Substitutions in a minibinder against a DUF2190 family protein

A phenylalanine on a loop is the only aromatic residue at this site on the target, a DUF2190 family protein. The strands and loops around it are largely polar and carry several acidic side chains. The binder is a helical minibinder of 89 residues. Every structure and outcome here is a computed view of the interface, not a laboratory measurement.

Target sequence: MKNYIQPGDSITVPAPADVKSGDLVVVGDLFGVAQFSAKAGEDVEISTKGVFGLPKVSAQAWAVGAKVYYVAADKNISTAASGNTFIGHATEAAANPSDFGAVRLSV

Starting binder: SNYYDAAYLRRIFERIVRLVRRYARRQGGADAERYARTLIRGAKRLIEDHNYDMTLEEIQDLAQRVARIMYKHFRGVSKSEVIYEILFQ

Predicted structure:
Amino acid sequence: MKNYIQPGDSITVPAPADVKSGDLVVVGDLFGVAQFSAKAGEDVEISTKGVFGLPKVSAQAWAVGAKVYYVAADKNISTAASGNTFIGHATEAAANPSDFGAVRLSV
Amino acid sequence: SNYYDAAYLRRIFERIVRLVRRYARRQGGADAERYARTLIRGAKRLIEDHNYDMTLEEIQDLAQRVARIMYKHFRGVSKSEVIYEILFQ
Repeated sequence: MKNYIQPGDSITVPAPADVKSGDLVVVGDLFGVAQFSAKAGEDVEISTKGVFGLPKVSAQAWAVGAKVYYVAADKNISTAASGNTFIGHATEAAANPSDFGAVRLSV
Repeated sequence: SNYYDAAYLRRIFERIVRLVRRYARRQGGADAERYARTLIRGAKRLIEDHNYDMTLEEIQDLAQRVARIMYKHFRGVSKSEVIYEILFQ
């Protein structure tokens, strides 16, 4: 296939800020989880596929299968859609309150 | 001990560098060079973040991560062969 470049589930992007391994990285509407730490402006490898524990809005319960969104202002994950970037679905229920949720990324 | 020493970890890193550069050179091009630099830097950062003090399980995870990334970016990668070369060669 002449236009195939790569699988796309692991990609290299410029880090928008200092990041640690396991951080959600968002560049425009592209997102993934950092595989290694990187400083702002360096290239970082991100995984666009998988289930990850990500910081969530504390006072919000999640049901299995709930759509979840990245809230840029707070750098956490919410079920609130308006003004936020869709990133995937909850794979486990999460309590109200709780600080992390399991998210399957939907790139 | 329960951890591998800095000399061993430097050898692990040298194997990673050698492998990644070999595959990038074979593939050629600016993209392959970018992927190689990014992966080598990331592997070095992981070892530094552990203060050159890693368990076998952590070293195996590093090797697996390197192999998976190489598989996604370079032609002709066998993940099991890469992991073996990092850990045992």

The phenylalanine is target Phe36, and in the starting design it is surrounded by binder Leu39 and Leu46 from helix 2 and Leu62, Arg65 and Ile69 from helix 3. Arginines on helix 2 face target Glu42 and Asp43, while binder Lys72 and His73 reach the target segment from Gln6 to Ser10. Each mutant is built on, and compared with, the best design so far, called the current lead.

1. Binder Arg34, in helix 2, lies against target Thr12 and forms a salt bridge with target Asp43. R34M: a far worse binder, by prediction. The mutant cannot be placed on the target with confidence, so its contacts are unknown. Methionine is long and flexible but uncharged, which suggests that the charge pairing matters here. Arg34 stays.

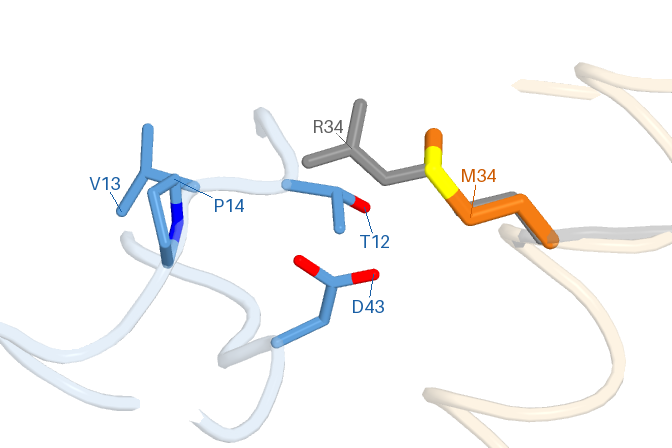
R34M laid onto the earlier design's pose, with the old side chain in gray, the new one in orange, and target Thr12, Val13, Pro14 and Asp43 in blue. Only one of the repeated predictions is pictured each time, with dashes for its possible hydrogen bonds; the description keeps to bonds found in a majority of the models.

2. R41W replaces a helix 2 arginine that rests against target Glu42. The complex with this mutant is predicted to be far less tight than with the current lead. Again no reliable binding arrangement emerges. A rigid, neutral indole is probably a poor substitute for a flexible cation beside an acidic residue, and the substitution is dropped.

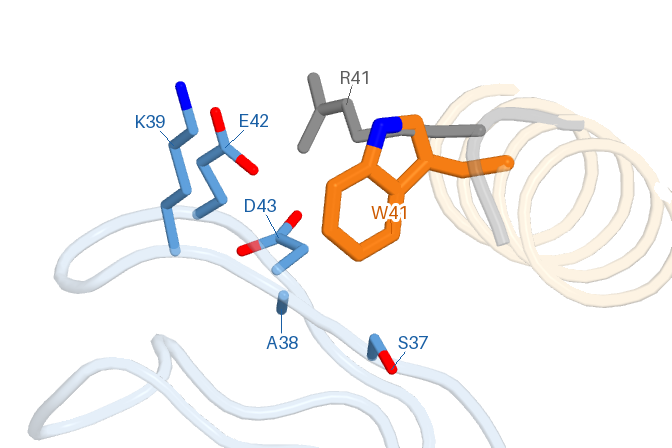
R41W with target Ser37, Ala38, Lys39, Glu42 and Asp43.

3. Binder Leu46, further along helix 2, contacts target Phe36. As a result of L46Y, predicted affinity increases. Tyrosine meets the same phenylalanine, and a ring may simply fit against it better than a branched aliphatic chain does. Elsewhere, binder Tyr35 trades its hydrogen bond to target Gln6 for a packing contact. This mutant becomes the current lead.

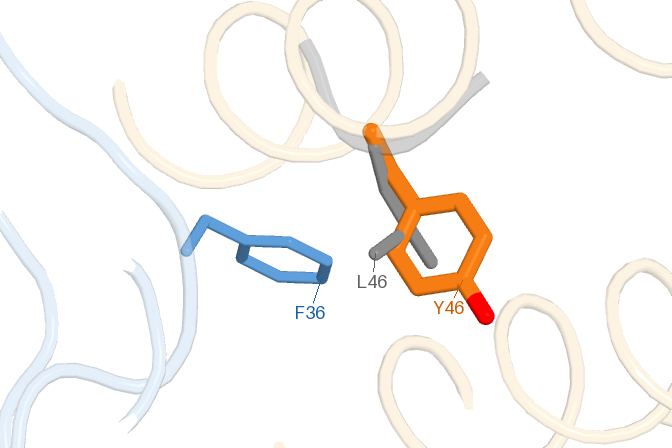
L46Y beside target Phe36.

4. Y46F removes the hydroxyl from the tyrosine now lying against target Phe36. For this substitution, the model expects binding to hold about level. Binder Phe46 keeps the contact, so the ring, more than the hydroxyl, seems to account for the advantage over leucine. The current lead keeps Tyr46.

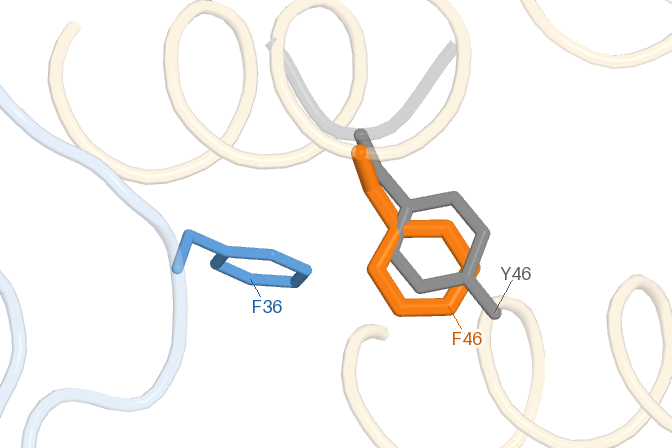
Y46F beside target Phe36.

5. K72N shortens a helix 3 residue that touches target Asp9 and Ser10 and forms a salt bridge with the aspartate. The modelled interaction benefits. Binder Asn72 fits against target Pro7, Asp9 and Ser10 and hydrogen-bonds to the backbone of Gly8, Asp9 and Ser10. Binder Tyr71 also reaches target Pro7, and binder Arg41 bonds to the backbone of target Asp43. A short amide matched to the main chain is probably worth more than a mobile salt bridge. K72N is carried forward.

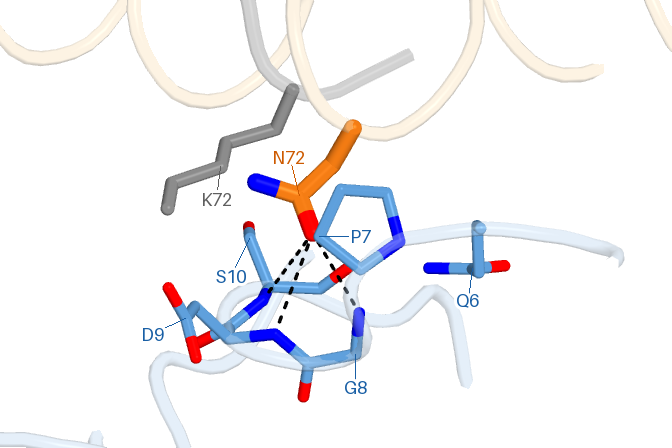
K72N with the target segment from Gln6 to Ser10.

6. Binder Leu39, in helix 2, is another neighbor of target Phe36. L39F: a worse binder in the prediction. The new ring lies against target Glu45 instead, and binder Thr38 loses target Val44, although binder Asn72 and His73 pick up contacts. The larger side chain may not fit beside Phe36 and so ends up with a less suitable, charged partner. Leu39 stays.

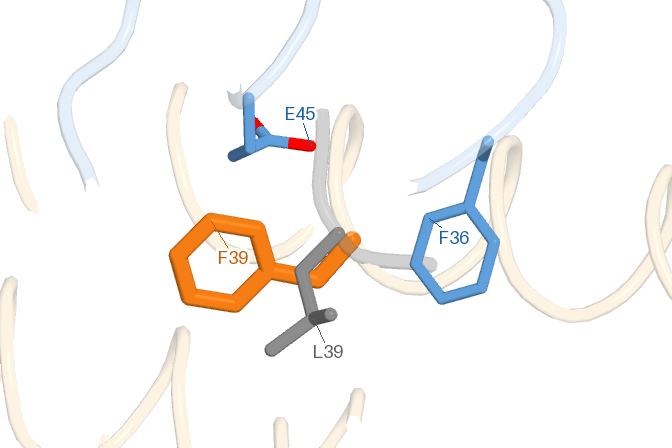
L39F with target Phe36 and Glu45.

7. D31R reverses the charge of a helix 2 residue that has no consistent contact with the target. The mutant is predicted to bind about as tightly as the current lead. Binder Arg31 reaches target Ile5 and binder Tyr35 bonds to target Gln6, but binder Arg41 loses its salt bridge to target Glu42 and binder Tyr71 leaves target Pro7. Gains and losses may cancel, and Asp31 is retained.

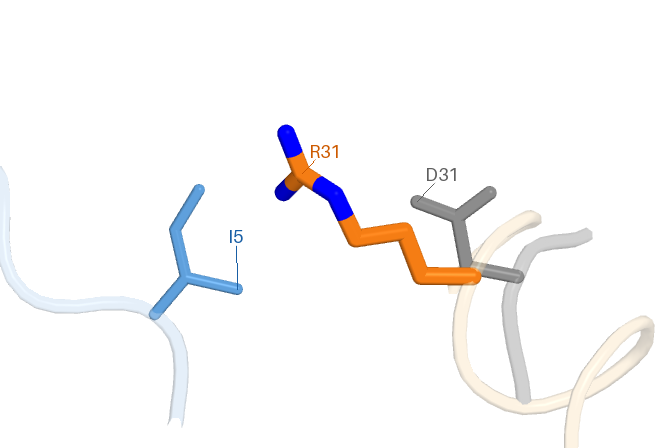
D31R near target Ile5.

8. Binder Arg45, in helix 2, forms a salt bridge with target Glu42. As a result of R45T, computed affinity decreases. Threonine only grazes target Phe36 and Ser37. Being short and neutral, it cannot replace the ion pair, which is the likely cost. Arg45 stays.

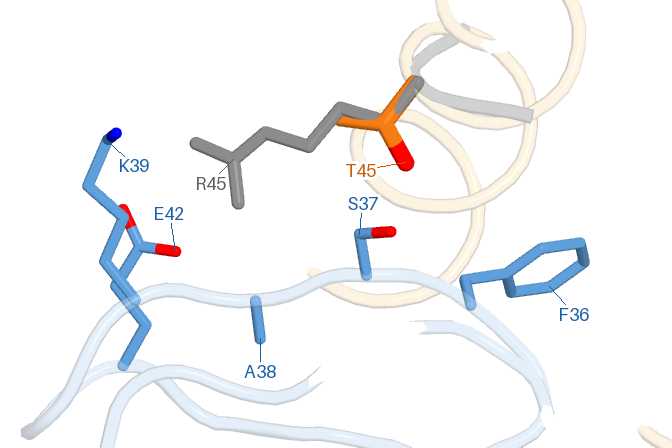
R45T with target Phe36, Ser37, Ala38, Lys39 and Glu42.

9. G42E adds a side chain to a helix 2 glycine that just brushes target Phe36. The model expects binding to fall sharply. The new glutamate contacts that ring and bonds to the backbone of target Glu45, but binder Thr38 loses target Val44 and binder Arg41 loses its salt bridge. Glycine probably lets the helix approach closely, whereas glutamate wedges bulk and negative charge against an acidic surface. Gly42 is kept.

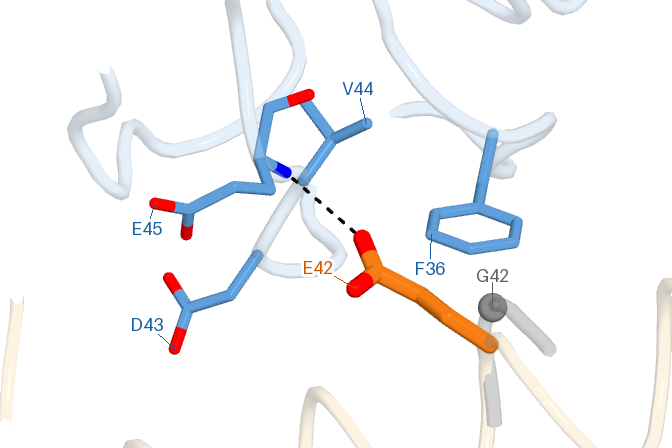
G42E with target Phe36, Asp43, Val44 and Glu45.

10. R41Y replaces an arginine that, in the current lead, lies along target Glu42, pairs with its charge and bonds to the backbone of target Asp43. The predicted interaction suffers badly, and no trustworthy placement of the binder remains. Tyrosine and tryptophan have now fared alike, suggesting that an aromatic ring cannot stand in for arginine's charge and flexible reach. Arg41 stays.

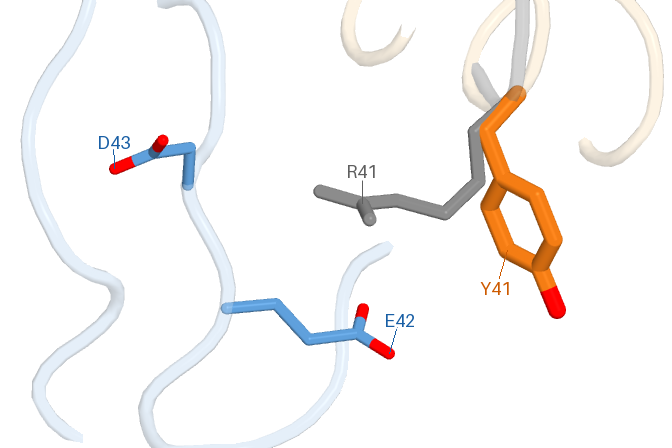
R41Y laid onto the earlier design's pose, with target Glu42 and Asp43.

11. Binder Asn72 hydrogen-bonds to the target backbone from Gly8 to Ser10. N72T: a far worse predicted binder. Threonine touches target Gln6 and Ser10 but makes none of those bonds. Although small and polar, it apparently lacks the reach and the paired donor and acceptor of the amide. The substitution is set aside.

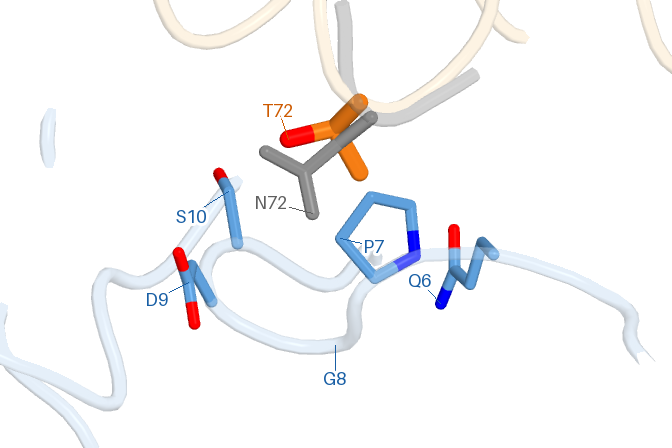
N72T with target Gln6, Pro7, Gly8, Asp9 and Ser10.

12. R68D reverses the charge of a helix 3 arginine that makes only glancing contact with target Gln35. The complex with this mutant is predicted to be tighter than with the current lead. Binder Asp68 has no persistent target contact, so the contacts do not explain the gain. One untested possibility is that it steadies binder Arg65, a helical turn away. R68D joins L46Y and K72N in the current lead.

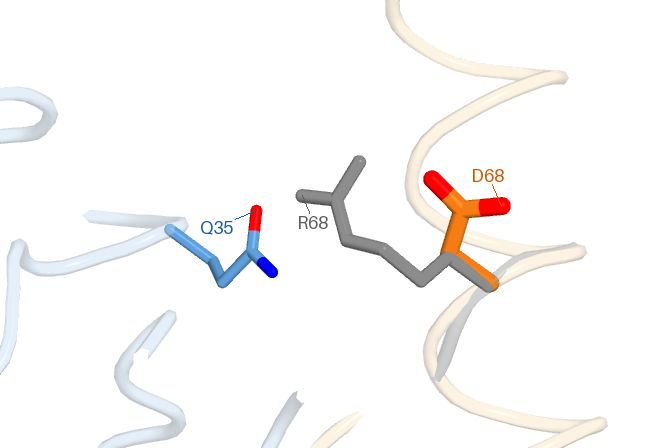
R68D near target Gln35.

13. Binder Tyr35, in helix 2, leans on target Thr12. With Y35S, predicted affinity roughly holds. Serine makes no lasting contact with the target, so the ring's packing appears to contribute little. The current lead is unchanged.

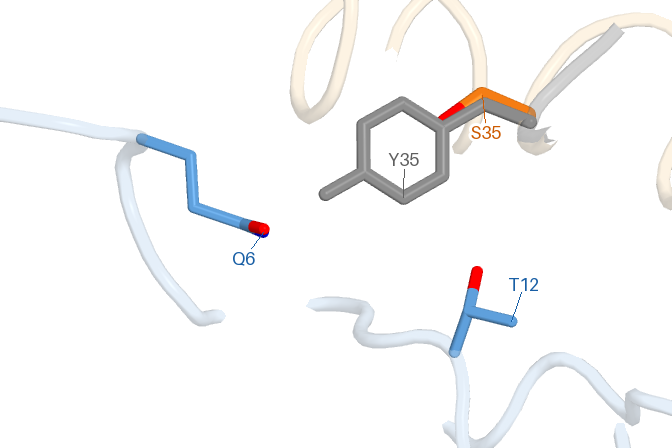
Y35S with target Gln6 and Thr12.

14. I69E places an acid where a helix 3 isoleucine nestles among target Gln35, Phe36 and Glu45. The model expects binding to fall steeply. Binder Glu69 hydrogen-bonds to target Ser10 and Gln35, but it leaves Phe36 and sits close to the like charge of Glu45. Helix 2 also loses contacts with target Thr12 and Val44. Repulsion and lost hydrophobic packing probably outweigh the new bonds, and Ile69 stays.

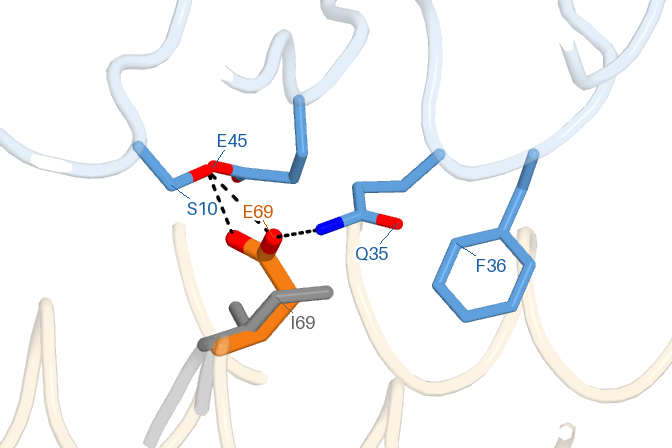
I69E with target Ser10, Gln35, Phe36 and Glu45.

15. R65P replaces a helix 3 arginine that lies against target Phe36 and bonds to target Ser21 and the backbone of Gln35. The modelled interaction suffers. Proline touches target Gln35 and Phe36 but cannot donate either hydrogen bond, and contacts shift across both helices, with binder Arg41 losing its salt bridge. The missing bonds and proline's tendency to distort helices could both contribute. Arg65 is retained.

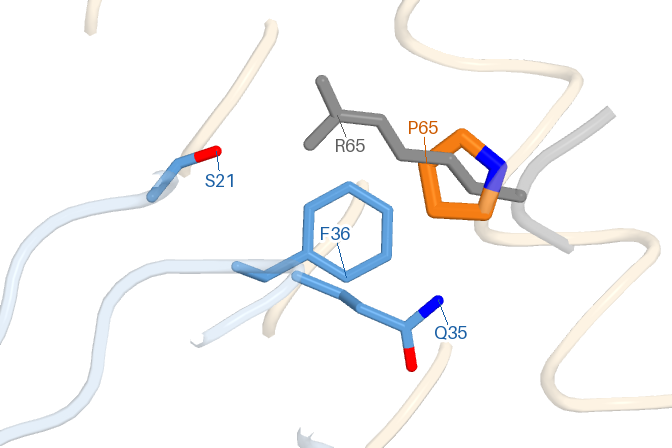
R65P with target Ser21, Gln35 and Phe36.

16. In the current lead, binder Asn72 bonds to target Gln6 through its own backbone, as well as to the target main chain from Gly8 to Ser10. N72R: a worse binder, as modelled. Arginine forms a salt bridge with target Asp9 but gives up those bonds, while binder Arg41 loses its polar contacts and binder Tyr71 leaves target Pro7. Charge pairing again seems a poor exchange for backbone recognition. Asn72 stays.

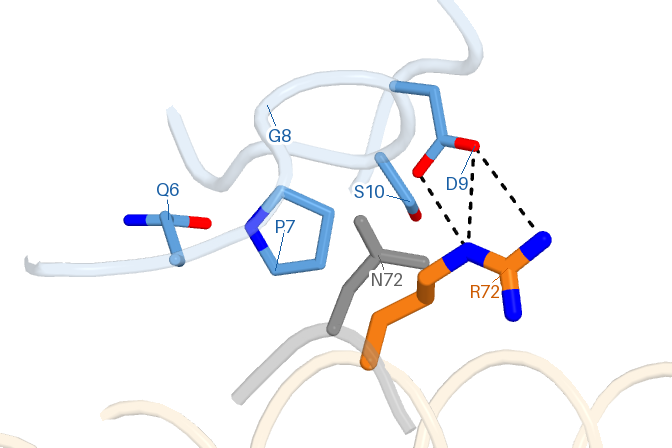
N72R with the target segment from Gln6 to Ser10.

17. Y35Q puts an amide in place of the binder ring that rests on target Thr12. The mutant is expected to bind about as tightly as the current lead. The glutamine hydrogen-bonds to Thr12, and the backbone of binder Leu39 bonds to target Glu45, while binder Arg34, Thr38 and His73 each lose a contact. This looks like an even trade, and Tyr35 remains.

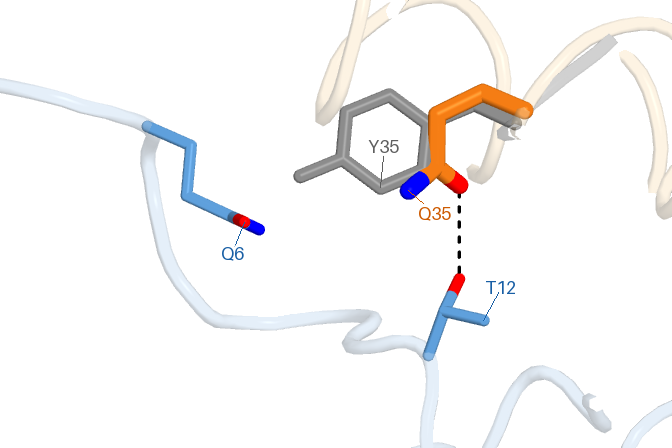
Y35Q with target Gln6 and Thr12.

18. N72K restores the starting lysine in place of the asparagine bonded to the backbone of target Gly8, Asp9 and Ser10. As a result, predicted affinity decreases greatly. The salt bridge to Asp9 returns, but the backbone bonds disappear, and binder Arg41 and Tyr71 lose the same contacts as with N72R. Asparagine may therefore help seat the binder beyond its own position, and it is kept.

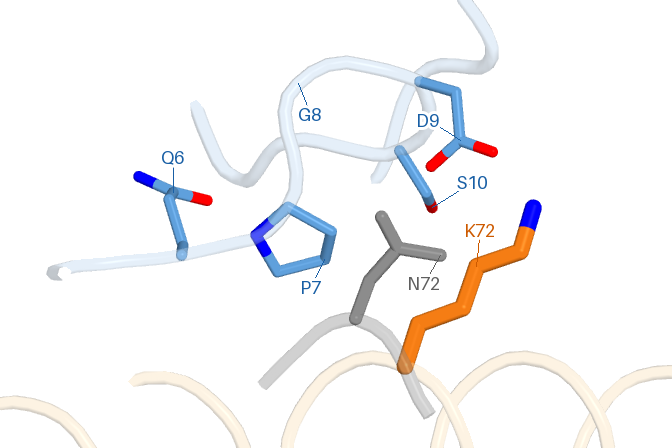
N72K with target Gln6, Pro7, Gly8, Asp9 and Ser10.

19. Y35H substitutes a smaller ring for the binder tyrosine beside target Thr12. The model expects binding to hold at about the same level. Histidine only skims target Thr12 and Glu45, while binder Leu39 and His73 gain contacts and binder Arg34, Thr38 and Arg41 lose some. With serine, glutamine and histidine all comparable to tyrosine, this position appears tolerant. The current lead stands.

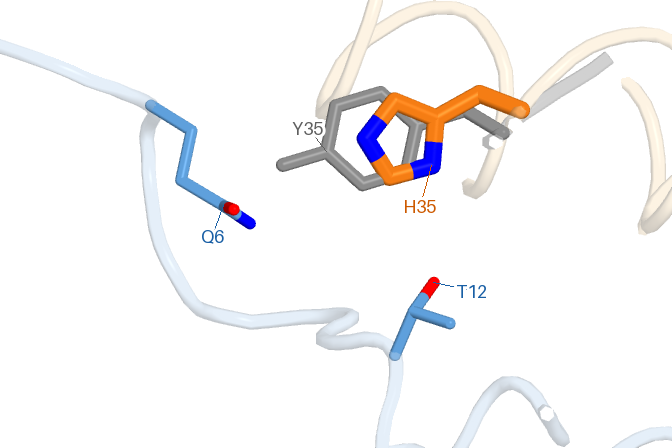
Y35H with target Gln6 and Thr12.

The best design overall is L46Y/K72N/R68D. It is predicted to bind far better than the starting design, and its interface is modelled with confidence.

Final binder: SNYYDAAYLRRIFERIVRLVRRYARRQGGADAERYARTLIRGAKRYIEDHNYDMTLEEIQDLAQRVADIMYNHFRGVSKSEVIYEILFQ

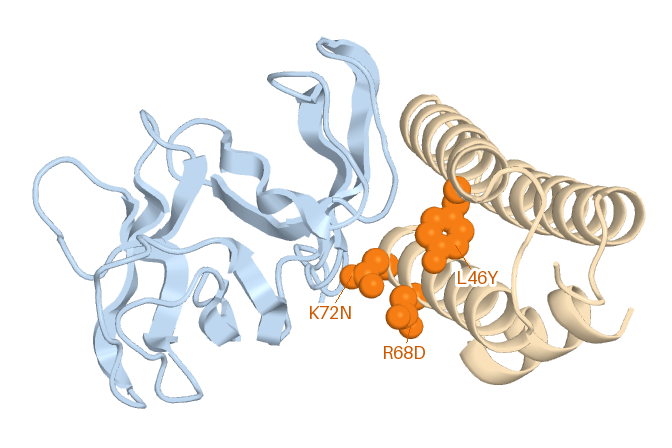
The whole final complex, with the target in pale blue, the binder in pale orange and the side chains of L46Y/K72N/R68D as orange spheres.

The predictions favor a binder that engages three parts of this target. Around target Phe36, they favor an aromatic ring at binder position 46, either tyrosine or phenylalanine, together with aliphatic Leu39 and Ile69, the hydrogen-bonding Arg65, and a glycine at 42 that probably allows close approach. Opposite target Glu42 and Asp43, they favor arginines at binder positions 34, 41 and 45. Along the target backbone from Gly8 to Ser10, they favor asparagine at binder position 72 over threonine, lysine or arginine, even though the last two can pair with target Asp9.

On the binder's periphery, aspartate is preferred to arginine at 68 for reasons that remain unclear, and positions 31 and 35 accept the substitutions tried. The predictions argue against removing the charge of the three interface arginines in helix 2, placing glutamate at 42 or 69, enlarging Leu39 to phenylalanine, or putting proline at 65. At this site, a new hydrogen bond or salt bridge is unlikely to help if it costs the backbone bonds of binder Asn72 or brings an acid close to the target's own.